Interviewer: The target is holo-[acyl-carrier-protein] synthase from Bacteroidota.

Target sequence: MIIGIGCDIVDHKISESLEWDSKPHTINRILSDEEMMLYDSHKTLNFIAGRFAAKEAILKCLGTGMQDGISLRQIQILKSEDGNPIVQLMGQAKQISDNMGVDAWHLSISHCASYSIAFAIAEKK

Starting nanobody, numbered sequentially like the target: QVQLVESGGGLVQAGGSLRLSCAASGSISNIRIMGWYRQAPGKQRELVAAITRSGSVIYADSVKGRFTLSRDNAKNTVYLQMNSLKPEDTAVYYCNVRKNERYWGQGTQVTVSS

Modelled complex:
């Protein structure tokens, strides 16, 4: 049973401006430790834009935002050996997800030259 | 303003072992990631291994099974145990830490003779 659906689009002009920010604090607020390790080790094109879109899409599935103590670091996007995204929630984001009865997450991320898009589904099996 | 002190490099015969250590000092609260990179002459600097505060570790494919990375959070120190060394492991090894920004050590030479 689908509990929630979320989609988000990030304009690369805006994500380039975020990376161009003279302070690295923006990236530090978006990425968990494990995601930052992936970023530092294997930088891929549009890594930040794709993850930001994915985390926003997941927040839309939960019907909430960054207010109320939710941090984007609490929404981890890791990869399986096959390269597929894996969603792991922590802290308040995990609590909200568990309270809604979510037991599976589905995520797809795609890019073109100008945009990154993410689509998330929260499922109760 | 993180200072990194590397030690443990040197000359070793193929098949031998070395242990590198890197101690962080200065503004060391909240170091997220510690690790090692290496650079052979004429090549780009490449990842060897990295570890998070919680102990999640990644290794370059070329060193998996031979190298072991560990971290002492209380001492802000990372250790690289290098076993079964090959001449291809010859490089300058750089300590790297991520806080908000990335910090680099001056490097320590590892030379593996045949």
């Amino acid at each position: 049973m689908i509990i929630g659906i979320g989609c988000d689009i990030v304009d690369h002009k805006i994500s380039e401006s975020l990376e161009w920010d003279s302070k690295p604090h923006t990236i530090n607020r978006i990425l968990s430790d494990e995601e930052m390790m992936l970023y530092d080790s294997h930088k891929t094109l549009n890594f930040i834009a794709g993850r930001f879109a994915a985390k926003e899409a997941i927040l839309k599935c939960l019907g909430t935002g960054m207010q109320d103590g939710i941090s984007l670091r609490q929404i981890q996007i890791l990869k399986s050996e096959d390269g597929n995204p894996i969603v792991q929630l922590m802290g308040q984001a995990k609590q909200i997800s568990d309270n809604m009865g979510v037991d599976a997450w589905h995520l797809s991320i795609s890019h073109c030259a100008s945009y990154s898009i993410a689509f998330a589904i929260a499922e109760k099996k | 303003q993180v200072q990194l002190v590397e030690s443990g490099g040197g000359l070793v015969q193929a098949g031998g072992s070395l242990r590198l250590s890197c101690a962080a000092s200065g503004s060391i609260s909240n170091i997220r990631i510690m690790g090692w990179y290496r650079q052979a002459p004429g090549k780009q600097r490449e990842l060897v291994a990295a570890i998070t505060r919680s102990g999640s570790v990644i290794y370059a494919d070329s060193v998996k099974g031979r190298f072991t990375l560990s971290r002492d959070n209380a001492k802000n120190t990372v250790y690289l145990q290098m076993n079964s060394l090959k001449p291809e492991d010859t490089a300058v090894y750089y300590c790297n830490v991520r806080k908000n920004e990335r910090y680099w050590g001056q490097g320590t030479q590892v030379t593996v003779s045949s």

Designer: Nothing here is measured; all structures and effects on binding are computed predictions.

Interviewer: What happens when the nanobody's Thr52 goes to Lys and Arg102 to Gln?

Designer: The mutant underperforms badly in silico and has no reliable pose. Thr52, in CDR2, sits against the target's Asp33, Glu34 and Met37, where a long lysine may not fit. Arg102, in CDR3, forms a salt bridge with target Asp40 that neutral glutamine cannot. Either edit could be responsible, and the start remains the working design.

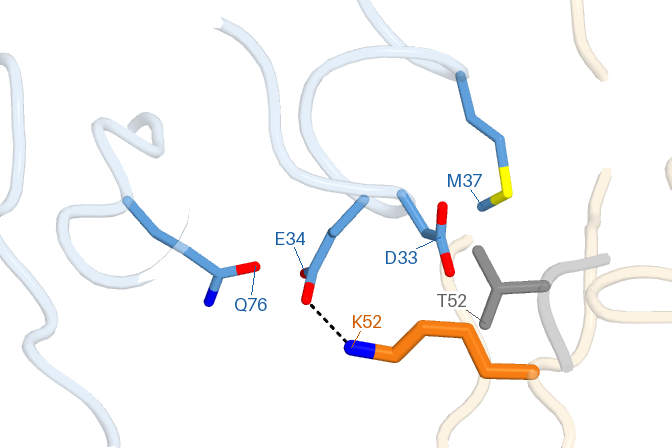
Thr52 to Lys near target Asp33, Glu34 and Met37, with the old side chain gray, the new one orange and target residues blue. Each close-up shows one of several predicted models, with close polar atoms joined by dashes; some don't hold up in repeat predictions, and the text doesn't count them.

Interviewer: How about Arg32 to Asn with Arg53 to Lys?

Designer: That also underperforms by a wide margin, leaving the complex uncertain. Arg32, in CDR1, hydrogen-bonds to the target's Asn28 and the backbone of Leu31 and Ser32, and lies against Met36. Both arginines pair with target Asp33, despite the like-charged Arg73 nearby. Asparagine probably lacks the reach for that network, though lysine at least keeps the charge.

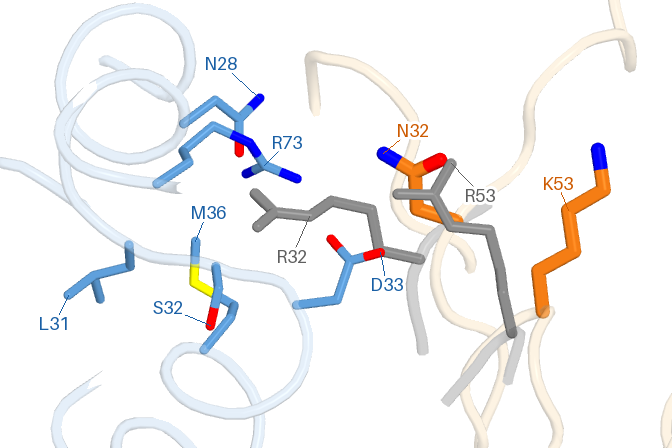
Arg32 to Asn and Arg53 to Lys, with target Asn28, Asp33, Met36 and Arg73.

Interviewer: And Ile33 to Phe with Ala50 to Gln?

Designer: It heavily underperforms the working design. Phenylalanine keeps isoleucine's contacts with target Met36 and Met37, but glutamine only grazes Met37, which alanine sat against. Elsewhere, framework Tyr37 loses its hydrogen bond to the backbone of target Asp40, and Arg53 its salt bridge to target Asp33. The added bulk may shift the nanobody.

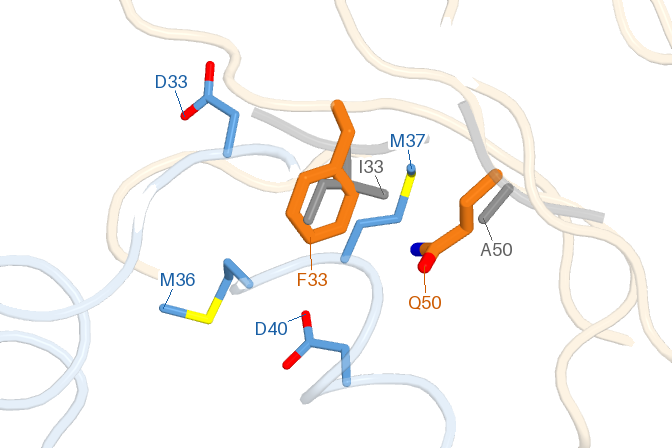
Ile33 to Phe and Ala50 to Gln beside target Met36 and Met37.

Interviewer: What does Asn100 to Ile with Arg102 to Asp do?

Designer: This CDR3 pair underperforms severely, with no dependable binding mode predicted. Isoleucine's side chain cannot replace Asn100's hydrogen bond to target Asn28. Aspartate turns the partner of target Asp40 into a like charge, which plausibly repels it.

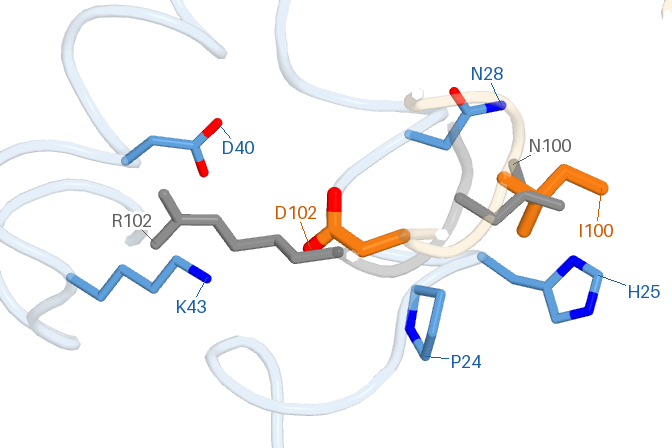
Asn100 to Ile and Arg102 to Asp, with target Asn28 and Asp40.

Interviewer: Suppose Ser54 and Arg102 both go to Asn.

Designer: Then it underperforms sharply, and its placement is unclear. Ser54, in CDR2, hydrogen-bonds to target Glu34, and a larger side chain might upset that geometry. At 102, asparagine is too short and uncharged to mimic arginine against target Asp40. Their effects can't be separated.

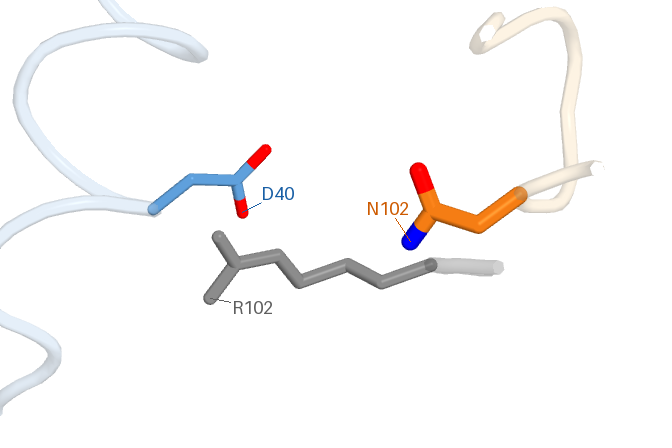
Arg102 to Asn beside target Asp40.

Interviewer: What about Ala50 to Leu with Arg102 to Lys?

Designer: It roughly matches the working design in silico, so it isn't kept. Leucine retains alanine's contact with target Met37 and reaches Asp40 and Ser41, while lysine preserves the salt bridge to Asp40. There seems to be room at 50, but the extra contact brings no net gain.

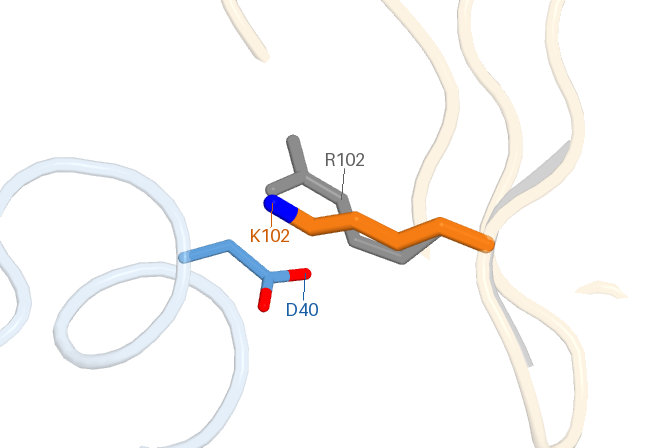
Arg102 to Lys next to target Asp40.

Interviewer: How does Arg53 to Ile with Ser56 to Arg fare?

Designer: It underperforms greatly, and no convincing complex emerges. Isoleucine cannot form Arg53's salt bridge with target Asp33. Ser56, also in CDR2, hydrogen-bonds snugly to target Glu34; arginine complements that charge but may be too large there.

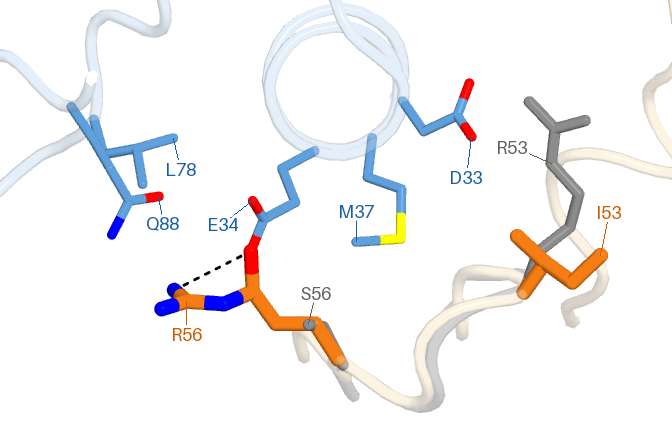
Ser56 to Arg and Arg53 to Ile, with target Asp33, Glu34 and Met37.

Interviewer: And Ser56 to Asp with Arg98 to Ser?

Designer: Again the mutant underperforms by far, without a trustworthy pose. Arg98, in CDR3, lies along target Met36 and pairs with Asp40, and serine has neither its length nor its charge. Aspartate at 56 would face target Glu34. Both edits make the nanobody less positive opposite an acidic helix.

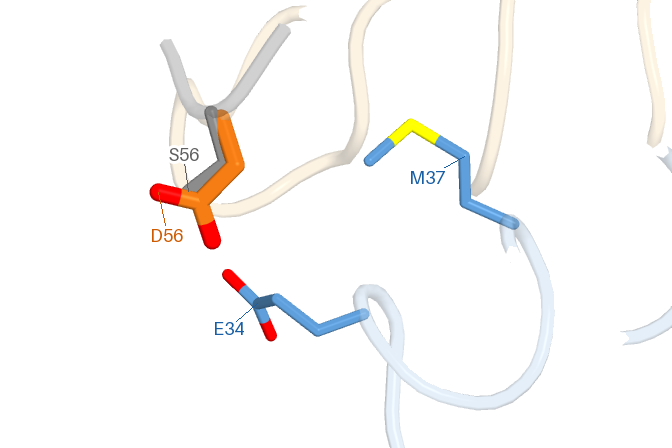
Ser56 to Asp, laid onto the working design's pose, near target Glu34 and Met37.

Interviewer: What comes of Arg53 to Asn with Arg102 to Lys?

Designer: It underperforms substantially. Asn53 makes no lasting contact, so its link to target Asp33 is gone. Lys102 still pairs with target Asp40, though close to the positive Lys43. The nanobody's Arg32 loses its hold on target Ser32 and Met36, and Tyr37 its bond to target Asp40. Since Lys102 was tolerated alongside Leu50, I suspect the loss of Arg53.

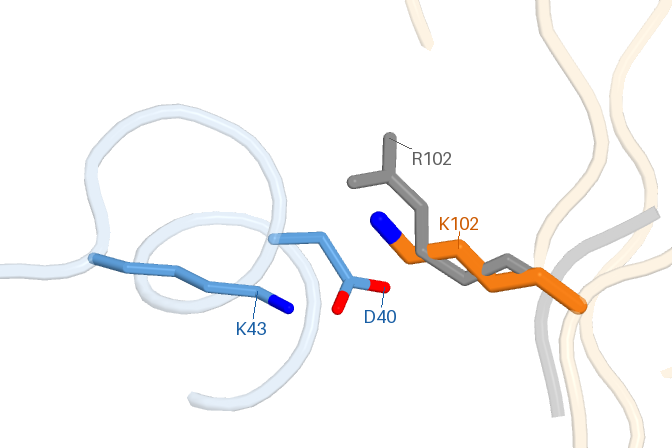
Arg102 to Lys with target Asp40 and Lys43.

Interviewer: What about Ser56 to Asp with Glu101 to Asn?

Designer: The pair strongly underperforms in silico. Asp56 still touches target Glu34, but serine's hydrogen bond gives way to neighboring negative charges. Position 101, in CDR3, only brushes target Pro24 before and after, so repulsion at 56 is the likelier cause.

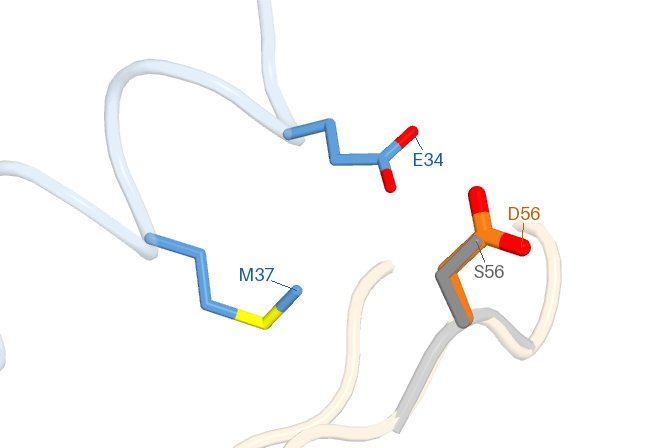
Ser56 to Asp beside target Glu34 and Met37.

Interviewer: And Arg32 to Leu with Arg102 to Phe?

Designer: It underperforms drastically, with no settled pose. Both replacements are hydrophobic. Leucine cannot supply Arg32's hydrogen bonds or its salt bridge to target Asp33, and phenylalanine cannot pair with target Asp40. Losing the richer network at 32 may matter more.

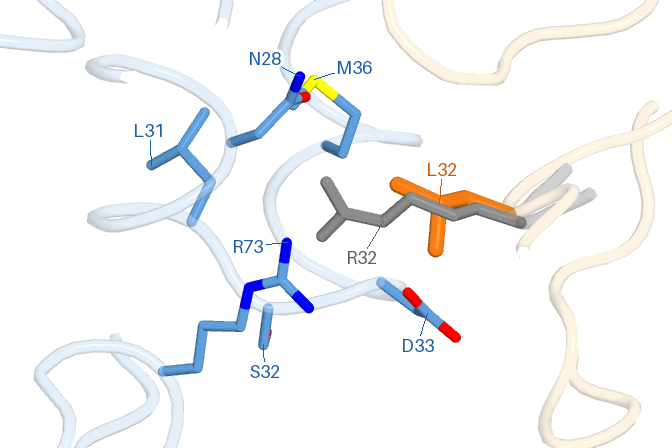
Arg32 to Leu, laid onto the working design's pose, among target Asn28, Leu31, Ser32, Asp33 and Met36.

Interviewer: How about Ile51 to Val with Arg102 to Ile?

Designer: It performs about level with the working design, which stays. Position 51, in CDR2, skims target Met37 either way. Ile102 gives up the salt bridge and hardly meets target Asp40 or Lys43, while Arg98 now sits near that lysine. So the charge at 102 appears dispensable.

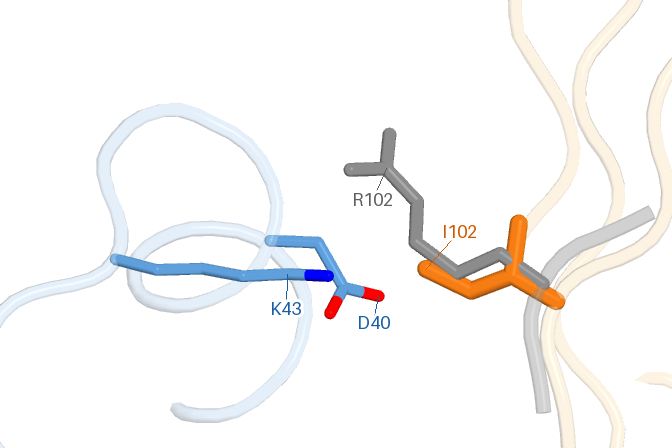
Arg102 to Ile near target Asp40 and Lys43.

Interviewer: What happens with Ile58 to Leu and Arg102 to Gln?

Designer: This mutant outperforms in silico and becomes the working design. Leu58, in CDR2, keeps isoleucine's contact with target Met37 and adds Leu38. Gln102 trades the salt bridge for hydrogen bonds to target Asp40 and Lys43, although Arg98 is again close to Lys43. An amide can both donate and accept, which suits neighboring opposite charges. Neither edit can take sole credit, but the result points to Lys52 as the first mutant's problem.

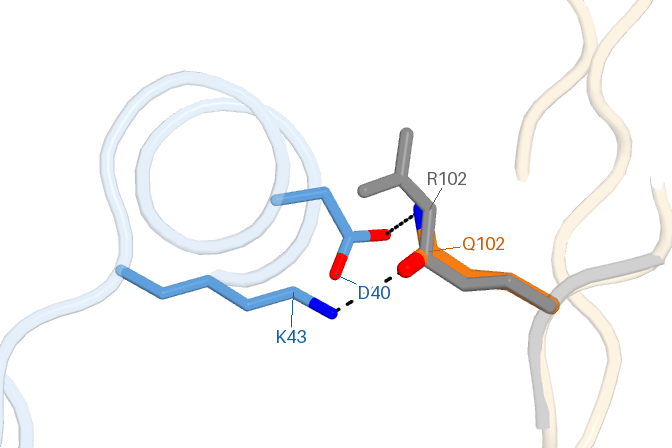
Arg102 to Gln with target Asp40 and Lys43.

Interviewer: From there, what do Lys99 to Tyr and Glu101 to Pro do?

Designer: They underperform by a long way, and the pose becomes doubtful. Lys99 only grazes target Asn28, and Glu101 target Pro24, so the contacts don't explain it. Proline might distort CDR3.

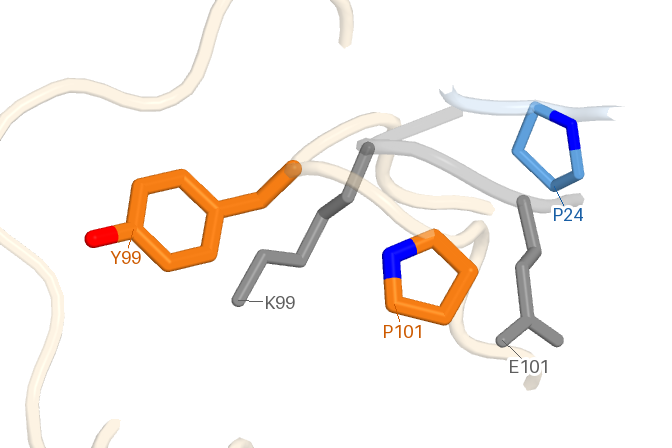
Glu101 to Pro and Lys99 to Tyr, with target Pro24.

Interviewer: And Leu58 to Lys with Arg98 to Thr?

Designer: The result underperforms badly, with no credible docking. Lysine brings a charge to where leucine meets the hydrophobic Met37 and Leu38 of the target. Threonine cannot reproduce Arg98's salt bridge to target Asp40 and probably falls short of Met36. Either could be costly.

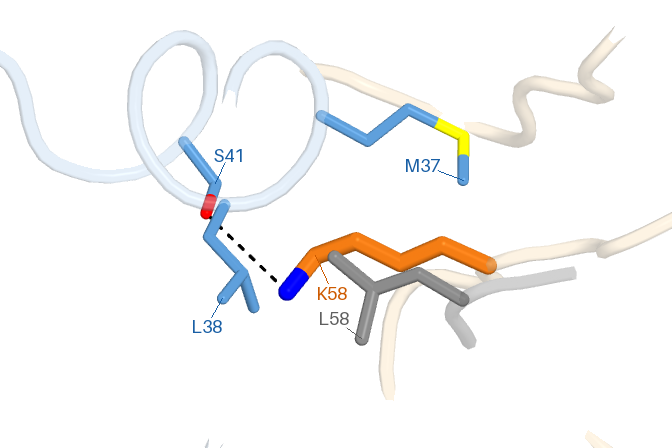
Leu58 to Lys near target Met37, Leu38 and Ser41.

Interviewer: What about Ala50 to Gly with Ser54 to Ile?

Designer: It underperforms plainly, though less severely. Without alanine's methyl group, position 50 hardly reaches target Met37. Ser54 only brushes target Glu34 in this working design, and isoleucine finds no stable partner. Arg53 also parts from target Asp33, and Ser56 loses its hydrogen bond to target Glu34, suggesting that CDR2 shifts.

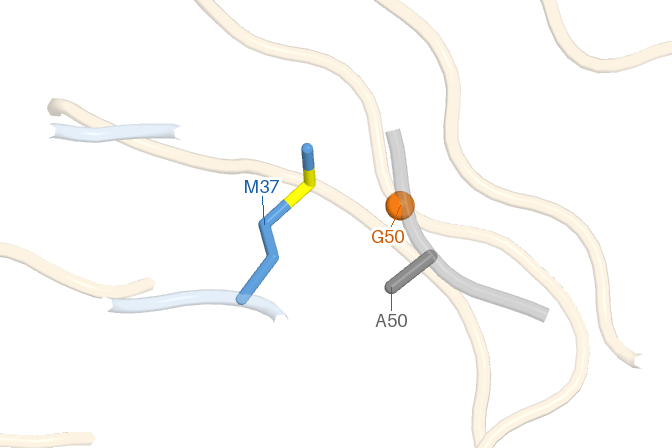
Ala50 to Gly beside target Met37.

Interviewer: How does Ile33 to Val with Asn100 to Tyr fare?

Designer: It outperforms the working design and replaces it. Val33, in CDR1, keeps target Met37 but lets go of Met36. Where asparagine hydrogen-bonded to target Asn28, Tyr100 lies against Pro24, His25 and Asn28, bonds to the backbone of His25, and uses its own backbone to bond to Asn28. That broader coverage probably helps, though the edits aren't tested apart.

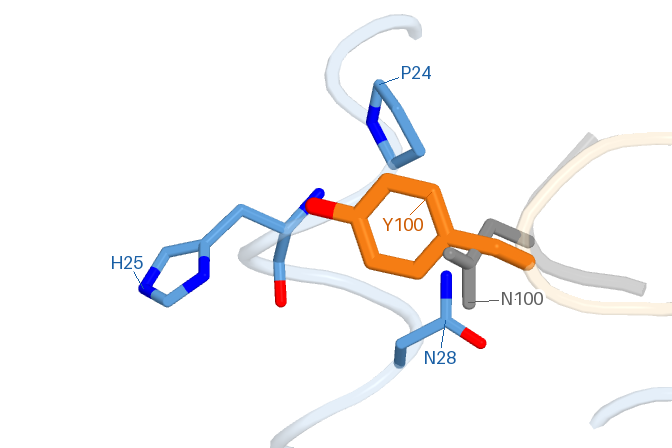
Asn100 to Tyr with target Pro24, His25 and Asn28.

Interviewer: And Arg32 to Tyr with Leu58 to Trp?

Designer: This one underperforms heavily, with its position on the target unresolved. Tyrosine cannot form Arg32's salt bridge to target Asp33 and is unlikely to reproduce its hydrogen bonds. Tryptophan may be too bulky for leucine's place against target Met37 and Leu38.

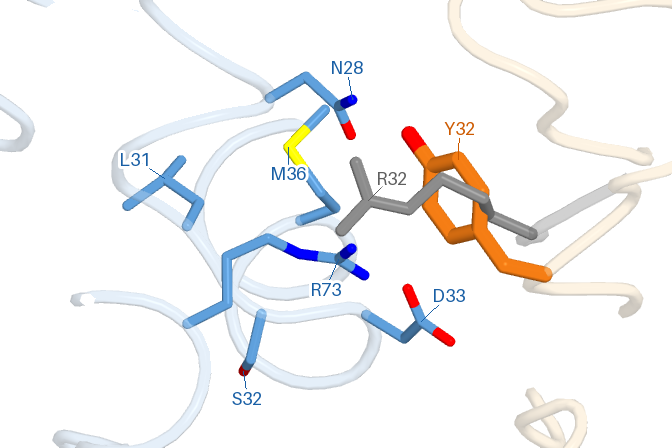
Arg32 to Tyr among target Asn28, Leu31, Ser32, Asp33 and Met36.

Interviewer: What about Arg32 to Asn with Arg98 to Tyr?

Designer: It underperforms severely in silico and yields no reliable complex. These arginines pair with target Asp33 and Asp40 respectively, and both rest on Met36. Neutral replacements remove those salt bridges, presumably loosening the grip along that helix.

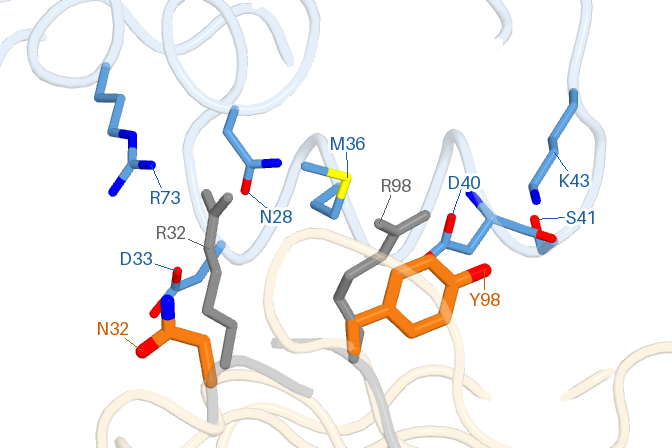
Arg32 to Asn and Arg98 to Tyr, laid onto the working design's pose, with target Asp33, Met36 and Asp40.

Interviewer: Which design comes out best overall?

Designer: The one carrying Ile33 to Val, Ile58 to Leu, Asn100 to Tyr and Arg102 to Gln. It outperforms the start in silico, with a confidently predicted interface.

Final sequence: QVQLVESGGGLVQAGGSLRLSCAASGSISNIRVMGWYRQAPGKQRELVAAITRSGSVLYADSVKGRFTLSRDNAKNTVYLQMNSLKPEDTAVYYCNVRKYEQYWGQGTQVTVSS

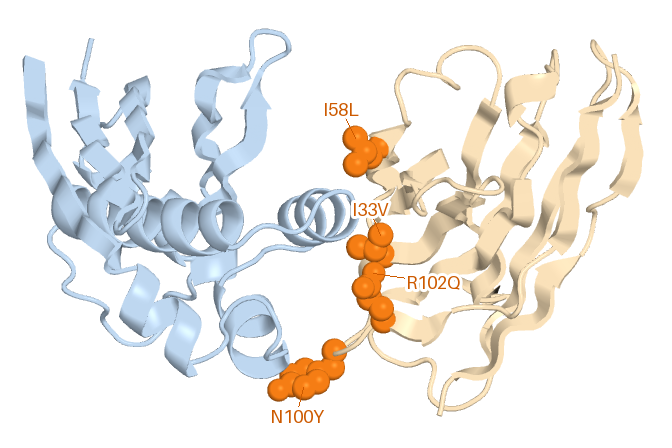
The final complex, with the target pale blue, the nanobody pale orange and side chains that differ from the start as orange spheres.

Interviewer: So what does this target want from a binder?

Designer: The predictions favor arginines at nanobody positions 32 and 53 for target Asp33, and at 98 for Asp40. Every mutant replacing one of them underperforms, though always with a second edit. Around target Met37 and Leu38, they favor modest hydrophobic side chains: Val33, Ala50 and Leu58. Facing target Glu34, they favor small hydroxyl-bearing ones, Thr52 and Ser56.

At the edges, the best design uses Tyr100 to cover target Pro24, His25 and Asn28, and Gln102 to link target Asp40 and Lys43, while framework Tyr37 bonds to the backbone of Asp40. The predictions argue against acidic residues opposite the target's Glu34 or Asp40, lysine or large rings crowded around its Met37, and possibly proline at nanobody position 101.